Engineer: The target is ferrous iron transport protein A from Bacillota.

Target sequence: MEGTLKKGFFSRLKGSTKKKSSIDNLSKGKINKDYRITEIKSHDEELDNFLFSLGCYEGEMITLISILGGNYIINIKDARYSIDKDLASAIKIEGK

Starting nanobody, numbered sequentially along its chain: QVQLQESGGGLVQPGGSLRLSCAASGFTASSHMMYWVRQAPEKGLEWVSVILTKHSRKYYADSVKGRFTVSRDNAKNTLYLQMNSLKPEDAAQYYCAKRDGRSGDNEFDVRGQGTQVTVSS

Predicted starting complex, target first:
């Protein structure tokens, strides 16, 4: 039942083809635009594990709904959460 | 034996406040991410809040942000949820839950029996 499927999912070989000048994490994302998560990586494994508990895995689609007073309102798996910039920065995305 | 026991629920009017408690035994609550979740009739479990181990970082569902505050008392091994400005949609059975961050485990390792919050005029 548990997340063996998600843990074995990542490892896209082509992730490094994107230039750093594009939008590379959700804290830099555009409001109301859908992004694909390429990686969850922060300075703190516990923050990464919390994002996994919300369903933020490589390959999942995420939307930045709004930014209010330093809080990033995200939509992932049809639920909305209020996260801070550290968490939003940990969500690496394709910069389209 | 790992156990969580919730208390502090009750009947309040809209705009009122309650403080829920979650007494942990059999493990050290400050060493784990601890969650509050809730379940209204005919609905699934809804994530409400989390308190992390390091730096006591706290996060909330959008629907309760600014009204609810999670905290813990490490000396008492107890987690709290302060609920202010309660609304009818907050009525639910509230549970605290522990998540083991190790792979392969269930989403939540343990939760208590819950405590009922009812909001009515």
């Amino acid at each position: 039942m548990e997340g063996t499927l998600k843990k074995g999912f990542f490892s896209r070989l082509k992730g490094s083809t994107k230039k750093k000048s594009s939008i590379d994490n959700l804290s830099k994302g555009k409001i109301n635009k859908d992004y694909r998560i390429t990686e969850i990586k922060s300075h703190d494994e516990e923050l990464d594990n919390f994002l996994f508990s919300l369903g933020c895995y490589e390959g999942e689609m995420i939307t930045l709904i709004s930014i209010l007073g330093g809080n990033y309102i995200i939509n992932i798996k049809d639920a909305r959460y209020s996260i801070d910039k550290d968490l939003a920065s940990a969500i690496k995305i394709e910069g389209k | 034996q790992v156990q969580l026991q919730e208390s502090g629920g009750g009947l309040v009017q809209p705009g009122g406040s309650l403080r829920l408690s979650c007494a942990a035994s059999g493990f050290t609550a400050s060493s784990h991410m601890m969650y509050w979740v809730r379940q209204a009739p005919e609905k699934g479990l809804e994530w409400v809040s989390v308190i992390l181990t390091k730096h006591s970082r706290k996060y909330y569902a959008d629907s309760v942000k600014g009204r609810f505050t999670v905290s813990r008392d490490n000396a008492k091994n107890t987690l709290y949820l302060q609920m202010n400005s309660l609304k009818p949609e907050d009525a639910a059975q509230y549970y605290c839950a522990k998540r083991d961050g190790r792979s392969g485990d269930n989403e939540f390792d343990v939760r208590g029996q819950g405590t009922q919050v009812t909001v009515s005029s």

Analyst: The structures and binding effects are all computed rather than measured, and may be mistaken.

Engineer: What does V50L do in the binder's CDR2?

Analyst: Predicted affinity decreases. Valine rests against target F50, whereas the leucine variant has no reliable modelled placement. Leucine is also hydrophobic but longer, so space may be tight here. The starting sequence remains the working design.

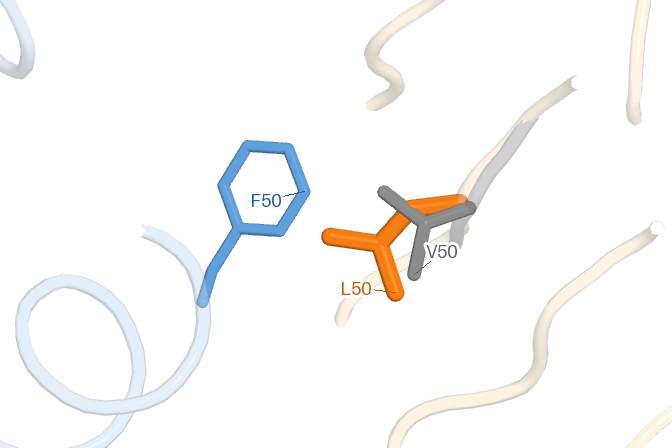
V50L beside target F50, with the old side chain gray, the new one orange and target residues blue. Each close-up shows one of several predicted models, with close polar atoms joined by dashes; only those that persist from model to model count as bonds in the text.

Engineer: And T53S, in the same loop?

Analyst: Predicted affinity is essentially unchanged, so threonine stays. Serine keeps both the backbone and side-chain hydrogen bonds to target E46 but no longer packs against it, suggesting that threonine's methyl group adds little.

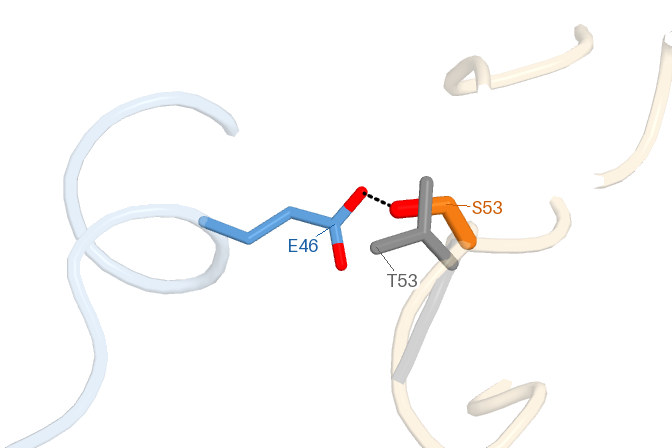
T53S beside target E46.

Engineer: How about V50Y+S103E?

Analyst: The pair is computed to be strongly unfavorable and is dropped. No dependable complex emerges. A tyrosine ring may crowd target F50 where valine fits, but the new charge at binder position 103, a CDR3 site previously without steady contact, could also contribute.

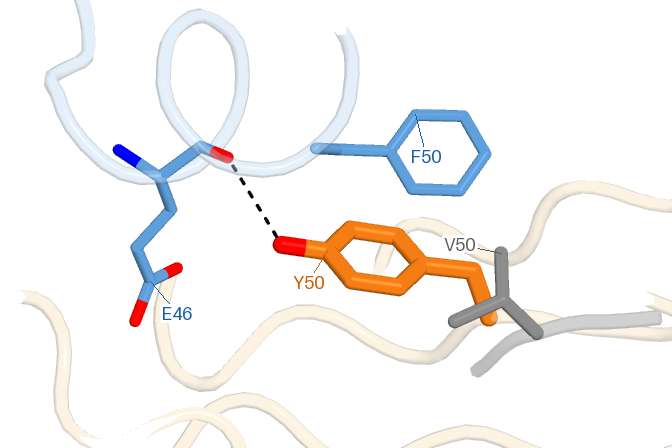
V50Y with target E46 and F50.

Engineer: What happens with D105V in CDR3?

Analyst: Predicted affinity increases, and this becomes the working design. Aspartate has no lasting target contact, while valine brushes target S53, L54, G55 and K77. A small nonpolar group may sit there more easily than a carboxylate, which is costly to take out of water.

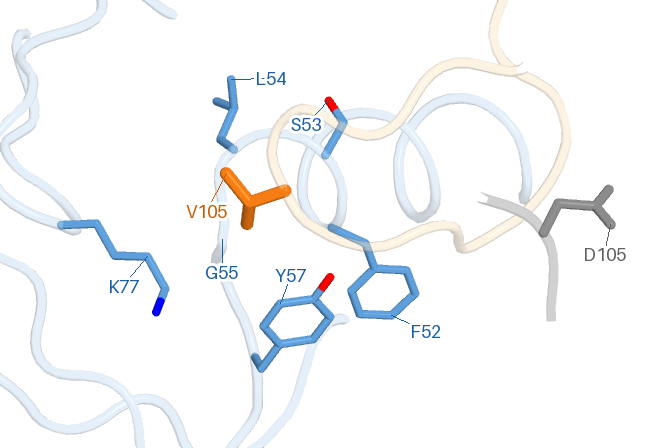
D105V near target S53, L54, G55 and K77, with the old binder laid onto the new pose.

Engineer: What about V50I+S103V?

Analyst: Predicted affinity decreases, so neither is kept. Isoleucine still meets target F50, and binder position 103 goes from grazing target Y57 to forming a backbone hydrogen bond with it. These contacts don't explain the loss, though extra bulk at binder position 50 is a candidate.

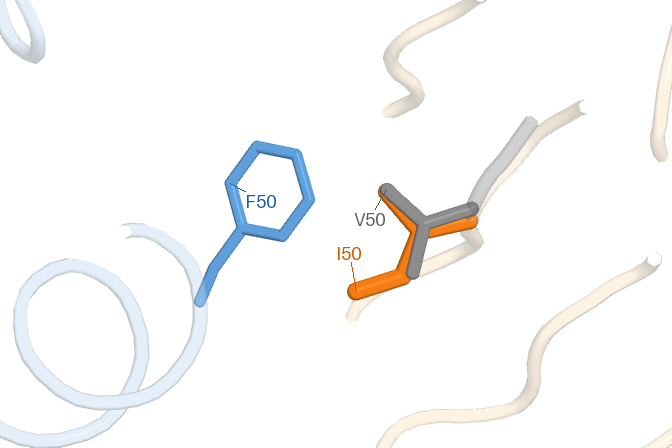
V50I beside target F50.

Engineer: And M33W, in CDR1?

Analyst: It is computed to be favorable and joins the working design. Like methionine, tryptophan lies against target E46, N49 and F50, but it adds a hydrogen bond to E46. Binder L52 also gains packing on target F50. Those gains apparently outweigh the costs: binder Y35 loses its packing on target F50 and hydrogen bond to target S53, and binder T53 its packing on target E46.

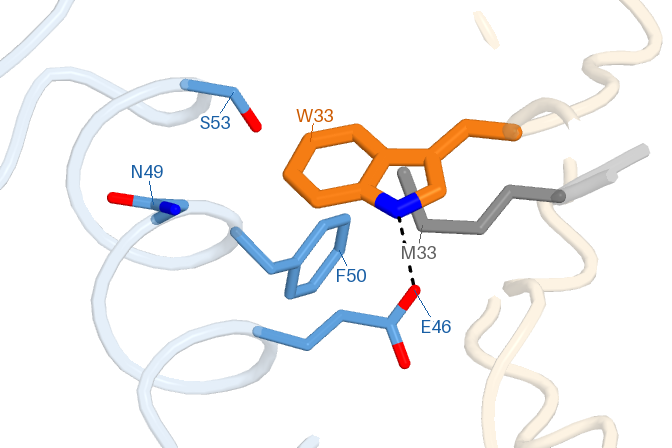
M33W with target E46, N49, F50 and S53.

Engineer: How does Y59L fare in CDR2?

Analyst: Predicted affinity decreases sharply, so tyrosine stays. It nestles against target F50, D84 and L87 and hydrogen-bonds to D84. Leucine offers neither a ring nor a hydroxyl, which may be why this variant cannot be placed with confidence.

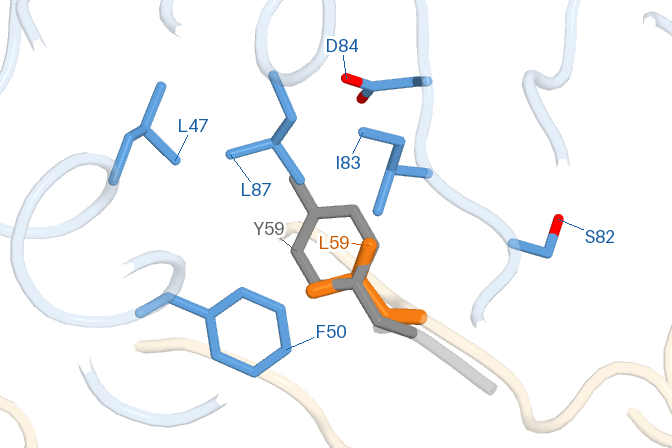
Y59L among target residues including F50, D84 and L87.

Engineer: What does Y35A+L52V give?

Analyst: A large decrease in predicted affinity, and it is set aside. In the working design, Y35 skims target F50 and S53, while L52 presses on target E46 and F50. The variant has no convincing pose. Shrinking both may leave this helix poorly covered, though their shares cannot be separated.

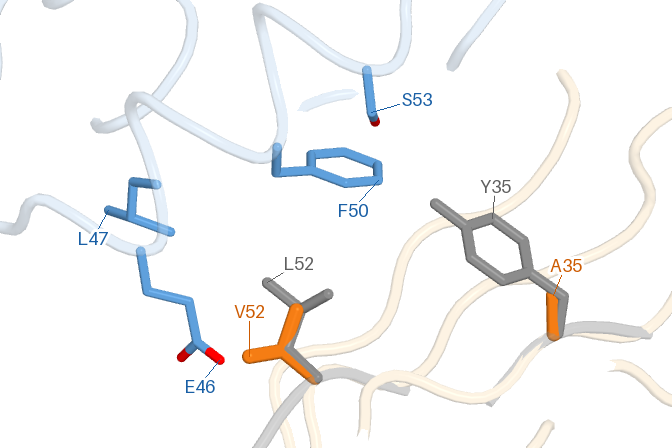
Y35A+L52V laid onto the earlier design's pose, with target E46, L47, F50 and S53.

Engineer: What about G101E in CDR3?

Analyst: It is computed to be about neutral and isn't kept. Glycine has no steady contact, and glutamate brings a like charge near target E46, while binder K65 gains packing on target N71. Any repulsion seems small or offset.

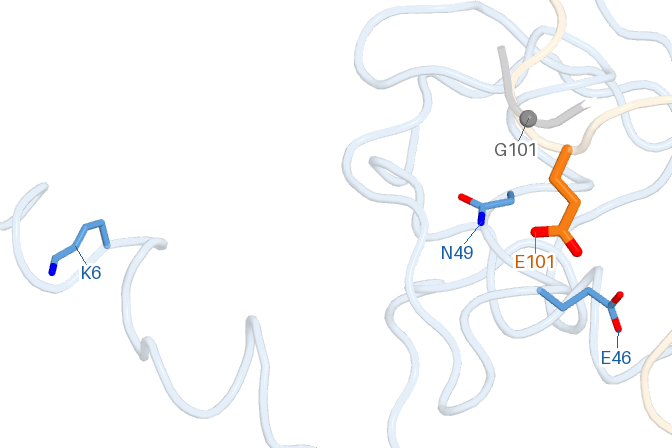
G101E with target K6, E46 and N49.

Engineer: And next door, R102S?

Analyst: Predicted affinity holds roughly level, and arginine stays. Neither side chain engages the target consistently, so this positive charge appears to matter little.

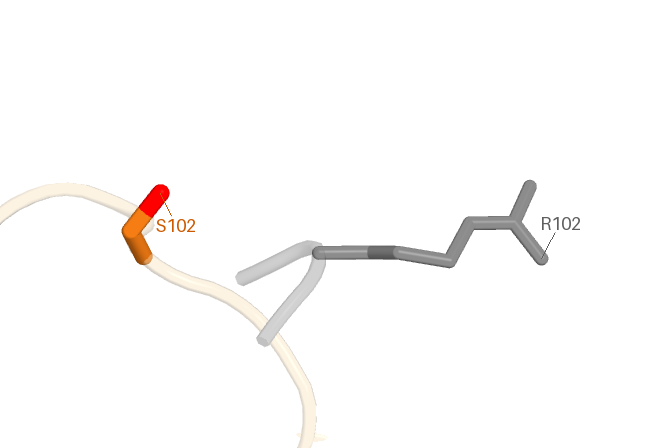
R102S, with the old binder laid onto the new pose.

Engineer: What does W33N do?

Analyst: It is computed to be highly unfavorable, and tryptophan is retained. Its contacts with target E46, N49 and F50 give way to an uncertain pose. Asparagine can donate hydrogen bonds too, so the missing ingredient is probably the large nonpolar surface that tryptophan, and to a degree methionine, supplies.

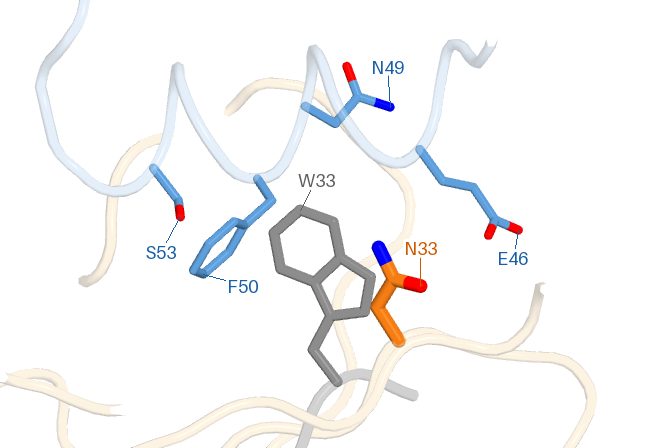
W33N with target E46, N49, F50 and S53.

Engineer: How about Y59R+R102Q?

Analyst: Predicted affinity decreases steeply, with no trustworthy pose, and the pair is discarded. Binder position 102 lacks steady contact and tolerates serine, so suspicion falls on losing tyrosine's fit against target F50, D84 and L87. Arginine could in principle pair with D84, but seems a poor substitute for the ring.

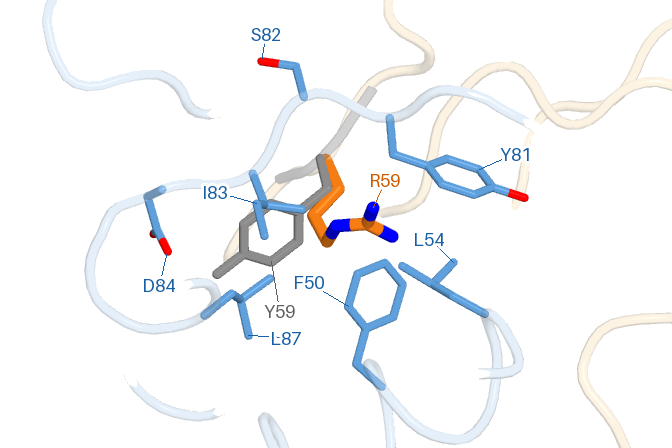
Y59R laid onto the earlier design's pose, near target F50, D84 and L87.

Engineer: And V50W?

Analyst: Predicted affinity decreases greatly, so valine stays. Tryptophan reaches target L54 as well as F50, but binder W47 loses its packing on target F50, and binder D62 its backbone hydrogen bond with target R80. The bulky ring seems to gain contact by displacing the framework.

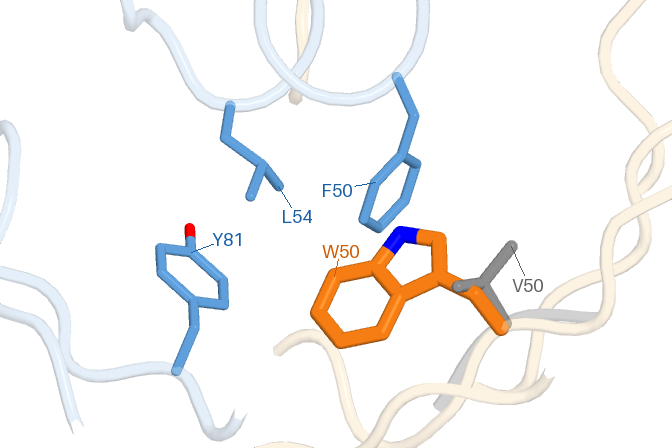
V50W with target F50, L54 and Y81.

Engineer: What comes of T53N?

Analyst: It is computed to be unfavorable and isn't adopted. The backbone hydrogen bond to target E46 survives, while the side-chain one disappears. That loss need not be the cause: asparagine's longer, polar amide may simply fit worse than compact threonine or serine.

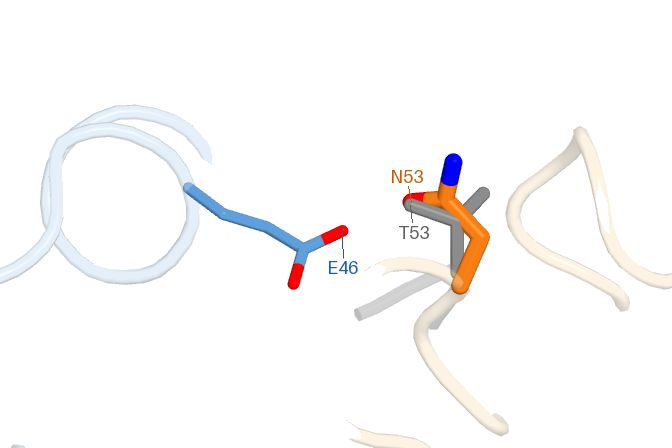
T53N beside target E46.

Engineer: What about H32Y+T53V?

Analyst: Predicted affinity increases greatly, and both enter the working design. Binder position 32, in CDR1, has no steady contact before or after, and valine keeps only the backbone hydrogen bond to target E46. Elsewhere, binder Y59 gains packing on target I83, binder K65 a hydrogen bond to target N71, and binder G101 a backbone hydrogen bond to target N49. The loops may settle better, with valine preserving threonine's shape, but neither mutation can be credited alone.

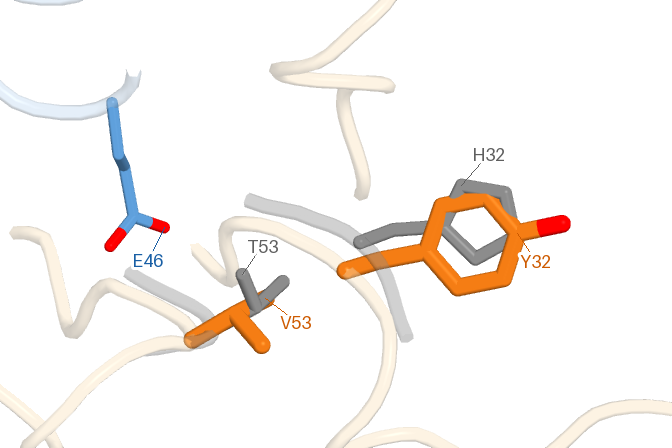
H32Y+T53V with target E46.

Engineer: And S31K+H55R?

Analyst: Predicted affinity barely moves, so neither is carried forward. Both positions lack steady target contact, before and after, although binder K54 gains packing on target E46. Extra positive charge without a partner seems to offer little.

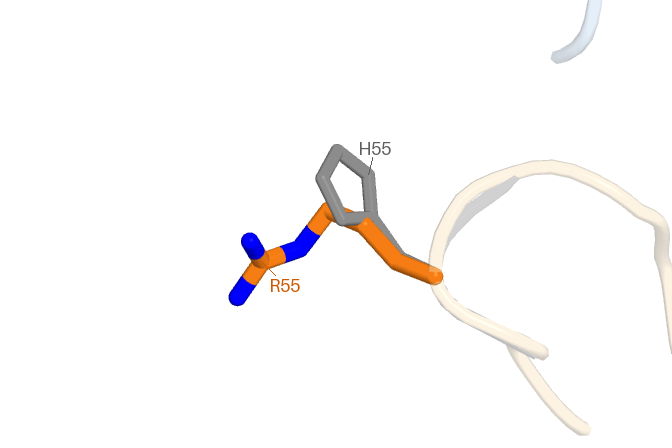
Close-up of H55R in the binder.

Engineer: What does S56G do in CDR2?

Analyst: It is computed to be very unfavorable, and serine stays. Neither residue contacts the target steadily, and binder K65 loses its hydrogen bond to target N71. That hardly explains so large an effect; glycine may loosen the loop that positions binder R57 and Y59.

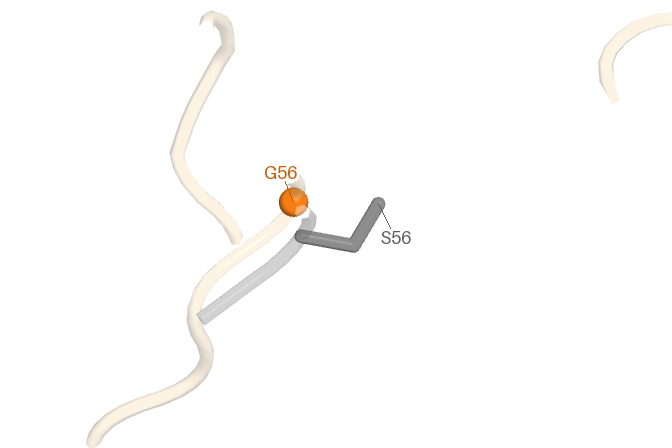
Close-up of S56G in the binder.

Engineer: Which design is best overall?

Analyst: The one carrying H32Y+M33W+T53V+D105V, with a confidently modelled interface and a large increase in predicted affinity over the start.

Final sequence: QVQLQESGGGLVQPGGSLRLSCAASGFTASSYWMYWVRQAPEKGLEWVSVILVKHSRKYYADSVKGRFTVSRDNAKNTLYLQMNSLKPEDAAQYYCAKRDGRSGVNEFDVRGQGTQVTVSS

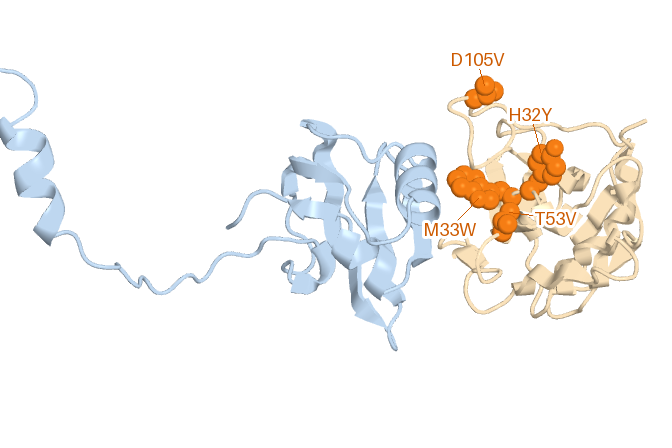
The final complex, with the target pale blue, the binder pale orange and the mutated side chains as orange spheres.

Engineer: So what does this target want from a binder?

Analyst: The predictions favor a snug hydrophobic cluster around target F50, built from binder W33, W47, V50, L52 and Y59. Within it, they prefer a broad ring that donates a hydrogen bond at 33, small valine at 50, and tyrosine at 59, reaching target D84.

Around that core, the favored design keeps polar contacts that no mutation directly probes: binder R57 forms salt bridges with target D84 and D86, and binder Y60 and D62 pair backbones with the target strand at S82 and R80. A compact residue suits binder position 53, with valine alongside Y32 faring best, and valine is preferred to aspartate at 105.

The predictions argue against enlarging binder position 50, putting a small polar residue at 33, replacing the ring at 59, shrinking 35 and 52 together, or introducing glycine at 56.